Designing a minibinder for hypoxanthine phosphoribosyltransferase

The target was hypoxanthine phosphoribosyltransferase.

Target sequence: MPTVISADAISQRVGELGAEISVAYAGREPVLVLVLHGAFIFAADLTRALSTAHRVESLALASYDGRESSGEVQVVKDLGCDIAGRDVLIVEDIVDTGRTAAAALELLESRGPRSIEVVTLLDKPSRRVIDVSPRWVGFEIENIFVVGYGLDLDGSFRGLPYIADADAMDLKGNV

Starting binder: RELPEFSLADYDPDDPEEENRAIDDFLALIMQPYEGDEEDIAEERAYQARLAQQMFDVLDELDARRAARQ

Structure prediction before any mutation:
Amino acid sequence: MPTVISADAISQRVGELGAEISVAYAGREPVLVLVLHGAFIFAADLTRALSTAHRVESLALASYDGRESSGEVQVVKDLGCDIAGRDVLIVEDIVDTGRTAAAALELLESRGPRSIEVVTLLDKPSRRVIDVSPRWVGFEIENIFVVGYGLDLDGSFRGLPYIADADAMDLKGNV
Amino acid sequence: RELPEFSLADYDPDDPEEENRAIDDFLALIMQPYEGDEEDIAEERAYQARLAQQMFDVLDELDARRAARQ
């Protein structure tokens, strides 16, 4: 299996992110909003690495019938708390085009938080089509298709404790 | 260590608030801190990986239920 980022590298980097975020939010209680489904594993490990008080909420978004035609997103699962005046940290598994992150930012900004930032485990800036710049990035990766650590290919491979190159794995996938 | 008995049968499939509650209940399970010594921490991480897979299975089922209602 062609590993891109090992489990040990992820564990170390998540620890570093947790320390940086804890410093940034010291004395506050940010609401971490994890974007389902893929961010689930990253968020669980990140929250264990935080030394500051926080809340965890989740958000699920879906596009309607086709991303090009509507541009709108549907809120499938919304937050269970009011974020007006709160510090909000959106937790993503990957930011590539920026569409999901931008939709989450626009939705949550409309609710009047005191501050809003993004942390992502993976960043693919070469794929960006919307100007979104995460404040914290775990790893910047090339334009490759990856799975593992919550990221899936058709529902598979999410449980891998590492990030793997799905293009190389798809050698047996016959077109 | 055995996974908790979590079943969507405990949640009304026709009530979106129950689906949200199921997700929130599972988030609480997976966000629990690691406890114990070094060997227990490694075992705990393996358990949490299996628990996370259980949660992905639950989320996939919820997606299927929503699709069937459309």

All structures and binding outcomes described here were predicted by computer, and none was measured.

Following mutation of the binder's Asp24 to Glu, Leu27 to Tyr and Phe56 to Asp, the target was predicted to be bound worse than by the starting design, which stayed the parent. In helix 1, Asp24 had formed a salt bridge with target Lys77, and Leu27 had touched target Phe40. In helix 2, Phe56 had lain against the target's His37, Phe40, Ile41, Gly150 and Arg158. The variant could not be placed reliably, but a carboxylate on that partly greasy patch was a plausible liability.

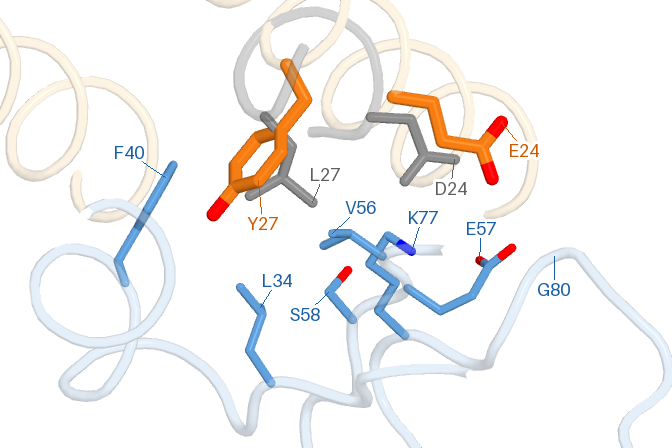
Leu27 to Tyr and Asp24 to Glu, laid onto the parent's pose near target Phe40 and Lys77, with old side chains gray, new ones orange and target residues blue. These views use one predicted model apiece and draw its polar contacts as dashes; only those that persist from model to model count as bonds in the text.

Swapping Ile30 to Ala and Met55 to Phe left the binder a stronger one in the prediction, and this variant became the parent. Ala30 kept isoleucine's contact with target Phe40 and its backbone hydrogen bond to target Arg48, which needs no particular side chain. Phe55, in helix 2, reached target Leu36 as well as Phe40. A flat ring may have covered this hydrophobic surface better than methionine, though neither mutation was tried alone.

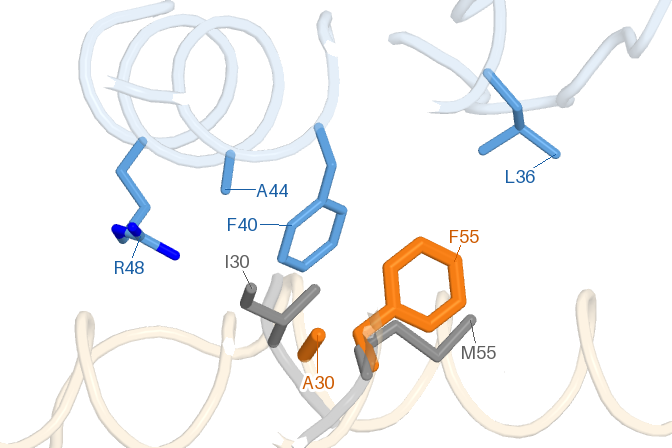
Ile30 to Ala and Met55 to Phe, with target Leu36, Phe40 and Arg48.

The short version for Gln48 to Asp with Asp63 to Glu was that binding likely worsened. In the starting design, these helix 2 residues had hydrogen-bonded to the target's Arg48 and His37, respectively. An acid near arginine sounds attractive, but aspartate is shorter than glutamine and favors helices less. With no trustworthy pose, the cause stayed uncertain.

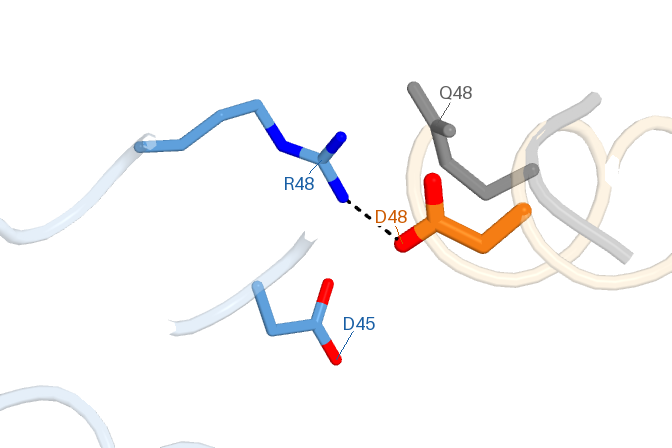
Gln48 to Asp, with target Asp45 and Arg48.

The Ala52 to His variant and the parent were predicted to bind about equally, so the parent was kept. In helix 2, alanine had touched target Phe40 and Ile41, whereas histidine touched only Phe40. The binder's Gln32 and Tyr34 picked up contacts with target Arg48, perhaps offsetting the loss.

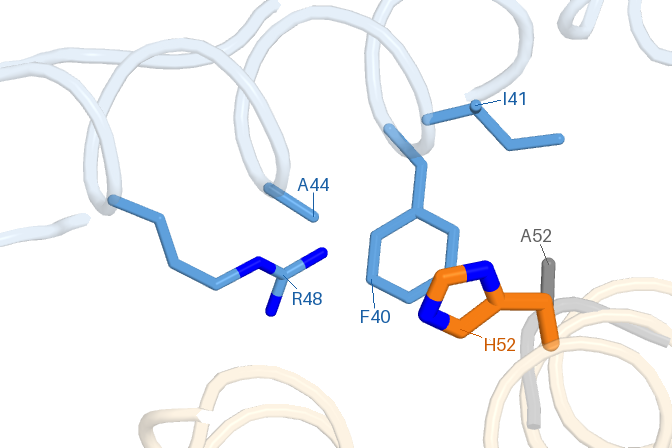
Ala52 to His, with target Phe40 and Ile41.

After mutation of Pro33 to Glu, Phe55 to Leu and Phe56 to Trp, the target was predicted to be bound far worse than by the parent. Pro33, in the loop between the helices, had made no lasting contact, but both phenylalanines had rested on the target around Phe40. No dependable pose emerged. Shrinking one side chain while enlarging its neighbor may have spoiled the fit, and losing proline may have loosened the loop.

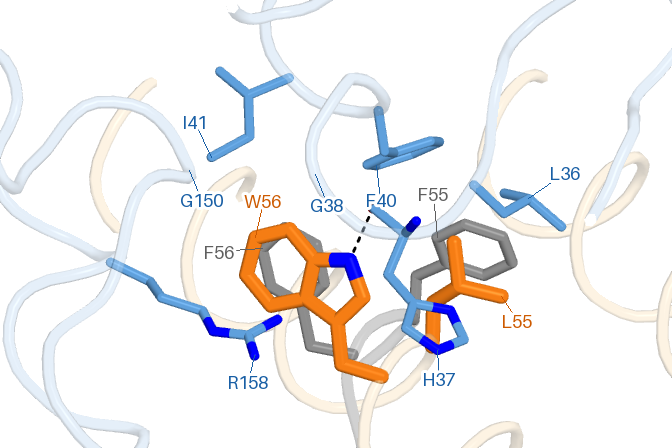
Phe55 to Leu and Phe56 to Trp, with target Leu36, His37, Phe40 and Ile41.

Changing Phe55 to Trp, Phe56 to Tyr and Asp60 to Glu left a weaker predicted binder. Trp55 kept the contacts with target Leu36 and Phe40. Tyr56 gained a hydrogen bond to the backbone of target His37 but left Phe40, and Glu60, further along helix 2, lost a marginal contact with His37. The new bond may not have repaid the lost ring packing.

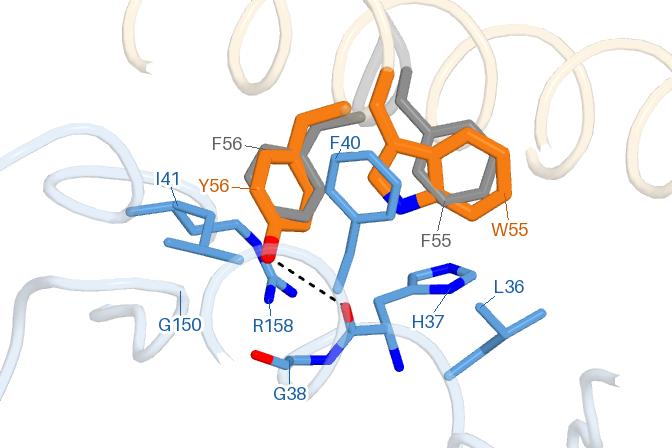
Phe55 to Trp and Phe56 to Tyr, with target Leu36, His37 and Phe40.

For Arg45 to His with Ala49 to His, both in helix 2, the verdict was likely much worse binding. Arg45 had formed a salt bridge with target Asp8, which the shorter, mostly neutral histidine would struggle to replace. Ala49 had made no regular contact. The variant's placement was too uncertain to tell which mutation mattered.

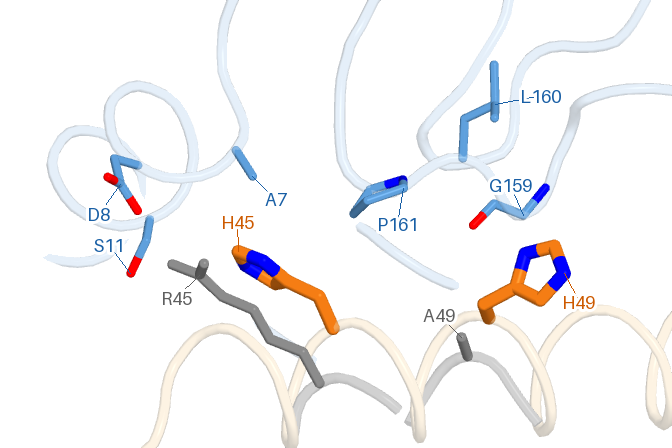
Arg45 to His and Ala49 to His, with target Asp8 and Gly159.

Against the parent, the variant with Met31 to Phe, Glu44 to Gln and Ala52 to Asn was predicted to bind far tighter, and it became the new parent. At the end of helix 1, Phe31 kept methionine's contacts with the target's Phe40, Ala43, Ala44 and Thr47 and extended to Val56 on a strand. Gln44 stayed off the target, and Asn52 touched the same residues as alanine had. Binder Phe26 also met target Phe40, and Gln32 and Tyr34 engaged target Arg48, although the Arg45 salt bridge disappeared. A rigid ring filling the space between the target's helix and strand was an appealing explanation, but the mutations were not separated.

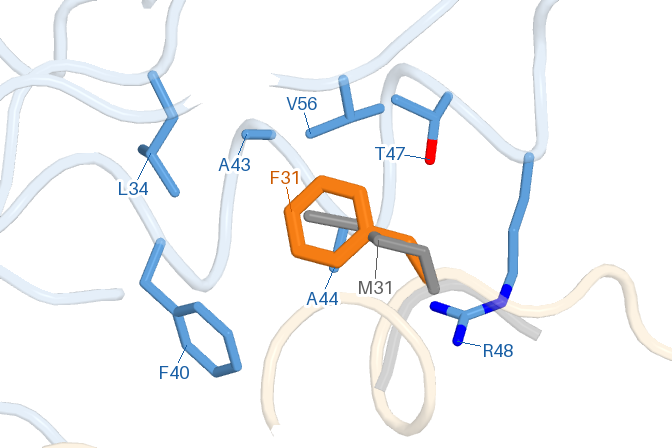
Met31 to Phe, with target Phe40, Ala43, Ala44, Thr47 and Val56.

Following Ile23 to Phe and Arg66 to Gln, the target was predicted to be bound far worse. In helix 1, Phe23 lay against target Lys77 just as isoleucine had. Late in helix 2, Gln66 lost arginine's contact with target Val76. That small difference did not readily explain so large a drop.

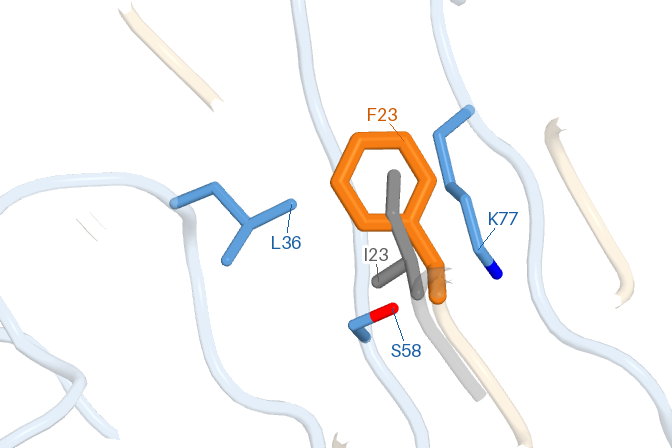
Ile23 to Phe, with target Leu36, Ser58 and Lys77.

Swapping Asn20 to Asp, Asp24 to Pro and Phe56 to Ala produced a much weaker binder in the model. Asp20 lost contact with target Lys77, and Pro24 only grazed it, giving up the salt bridge. Ala56 kept target Arg158 but lost His37, Phe40 and Ile41. Binder Ile23, Leu27 and Ala30 also lost packing contacts, consistent with proline disturbing helix 1. A new salt bridge from binder Asp60 to target Arg158 did not rescue the variant.

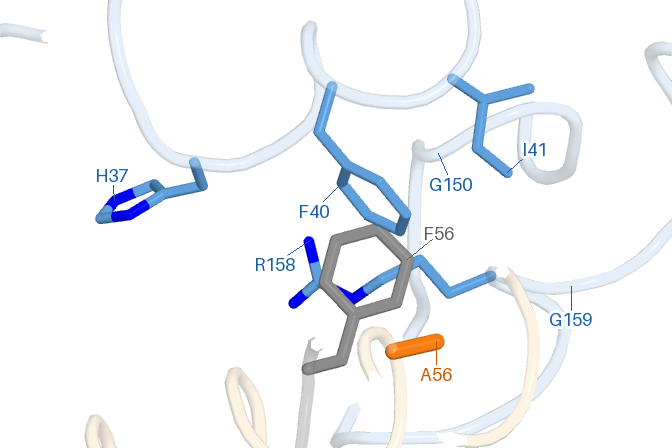
Phe56 to Ala, with target His37, Phe40, Ile41 and Arg158.

In short, Phe26 to Leu with Phe55 to Leu likely made binding far worse. In helix 1, Leu26 no longer reached target Phe40, while Leu55 kept Phe40 but lost target Leu36. Both sites stayed hydrophobic, which suggested that size and shape mattered too.

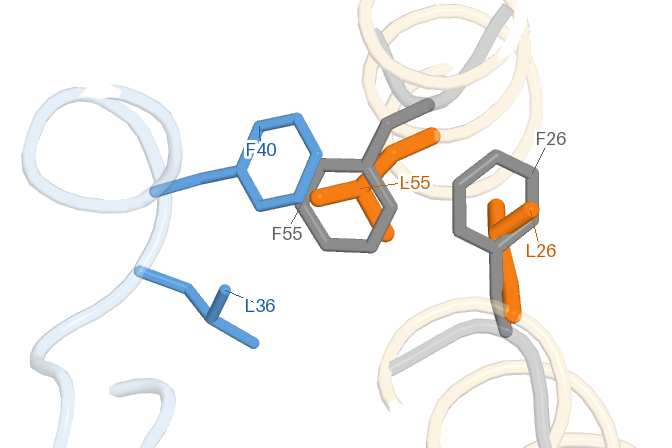
Phe26 to Leu and Phe55 to Leu, with target Leu36 and Phe40.

Compared with the parent, the variant with Phe31 to Leu and Leu59 to Asp was predicted to bind more weakly. Leu31 kept the target's Ala44 and Val56 but lost Phe40, Ala43 and Thr47. In helix 2, Asp59 still touched target His37 and added a hydrogen bond to it, while binder Phe56 slipped off Phe40. Again, a polar gain apparently failed to cover lost packing.

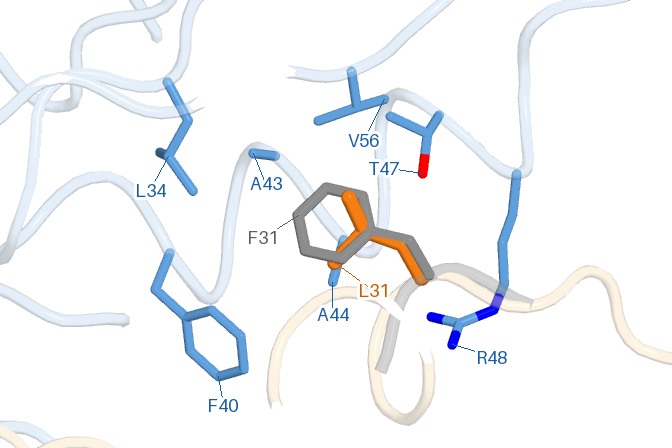
Phe31 to Leu, with target Phe40, Ala43, Ala44, Thr47 and Val56.

After Phe55 to Tyr and Arg66 to Glu, the target was predicted to be bound about as well as before, and the parent was retained. Tyr55 stayed on target Phe40 and traded Leu36 for packing and a hydrogen bond with His37. Glu66 lost target Val76. That contact therefore looked dispensable, which pointed toward Phe23 as the trouble in the earlier Phe23 and Gln66 variant.

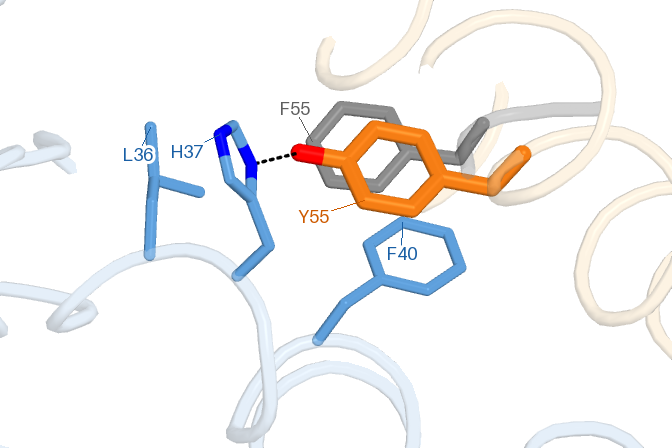
Phe55 to Tyr, with target Leu36, His37 and Phe40.

Mutating Tyr34 to Gly left a far weaker predicted binder. This loop tyrosine had lain against target Arg48, and glycine offered nothing in its place. The backbone hydrogen bonds from binder Ala30 and Gln32 to Arg48 vanished too, and the return of the Arg45 salt bridge did not compensate. Aromatic rings pair well with arginine's flat, charged end, so tyrosine probably held Arg48 in position while steadying the loop.

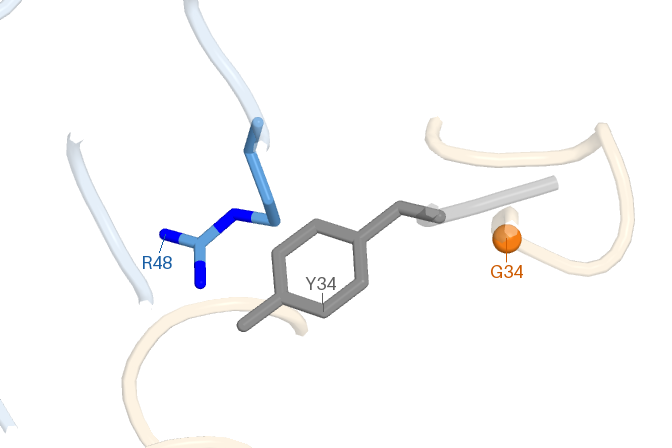
Tyr34 to Gly, with target Arg48.

The short answer for Ala30 to Met was likely worse binding. Met30 kept both the contact with target Phe40 and the backbone bond to target Arg48, but the binder's Phe26, Leu27 and Phe31 all lost Phe40. The longer side chain seemed to crowd out its neighbors, in keeping with the earlier gain when alanine replaced isoleucine.

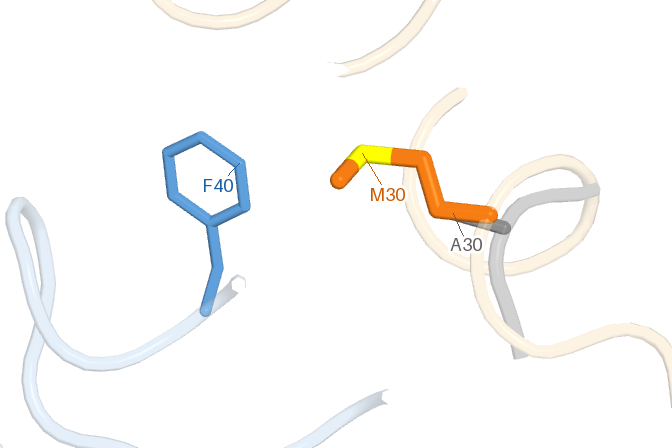
Ala30 to Met, with target Phe40.

Set against the parent, the Asp63 to Glu variant was predicted to bind tighter, and it was carried forward. Asp63 had only brushed target His37, and Glu63 made no persistent contact. Binder Asp24 was no longer close to the like-charged target Glu57, and binder Arg66 left target Val76. These shifts did not clearly explain the gain, though glutamate's greater helix preference may have helped. The result also cast suspicion on Asp48 in the earlier variant that contained Glu63.

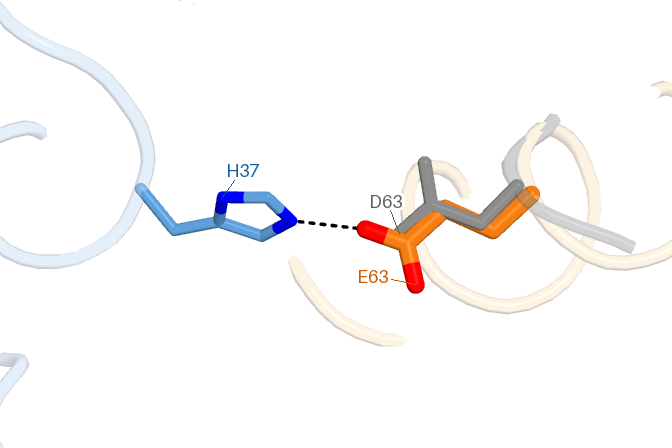
Asp63 to Glu, with target His37.

This last variant was the best overall, with a confidently modelled interface and far better predicted binding than the start. It carried Ala30, Phe31, Gln44, Asn52, Phe55 and Glu63.

Final binder: RELPEFSLADYDPDDPEEENRAIDDFLALAFQPYEGDEEDIAEQRAYQARLNQQFFDVLDELEARRAARQ

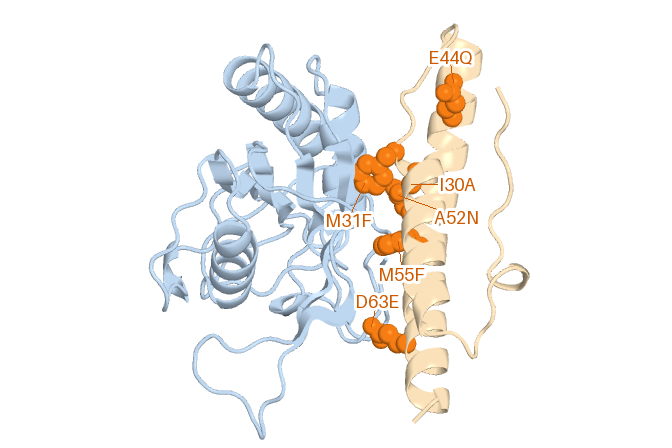
The final complex, with the target pale blue, the binder pale orange and side chains that differ from the start as orange spheres.

The predictions favored a binder that surrounded target Phe40 and its hydrophobic neighbors with phenylalanines at 26, 31, 55 and 56, supported by Leu27 and a small Ala30. Tyrosine appeared tolerable at 55. At target Arg48 they favored binder Tyr34, the backbone bonds from 30 and 32, and Gln48. The best design also kept Asn20, Ile23 and Asp24 against target Lys77, Asn52 on target Ile41 and Leu59 on target His37, with Glu63 helping away from direct contact.

The clearest changes to avoid, each tested alone, were glycine at 34 and the longer methionine at 30. Evidence from combined mutations also argued against leucine in place of the interface rings, any of the tested replacements for Phe56, a ring at 23, proline at 24, aspartate at 48, and histidines at 45 and 49. Extra hydrogen bonds or salt bridges brought no predicted gain when they came at the expense of packing around target Phe40.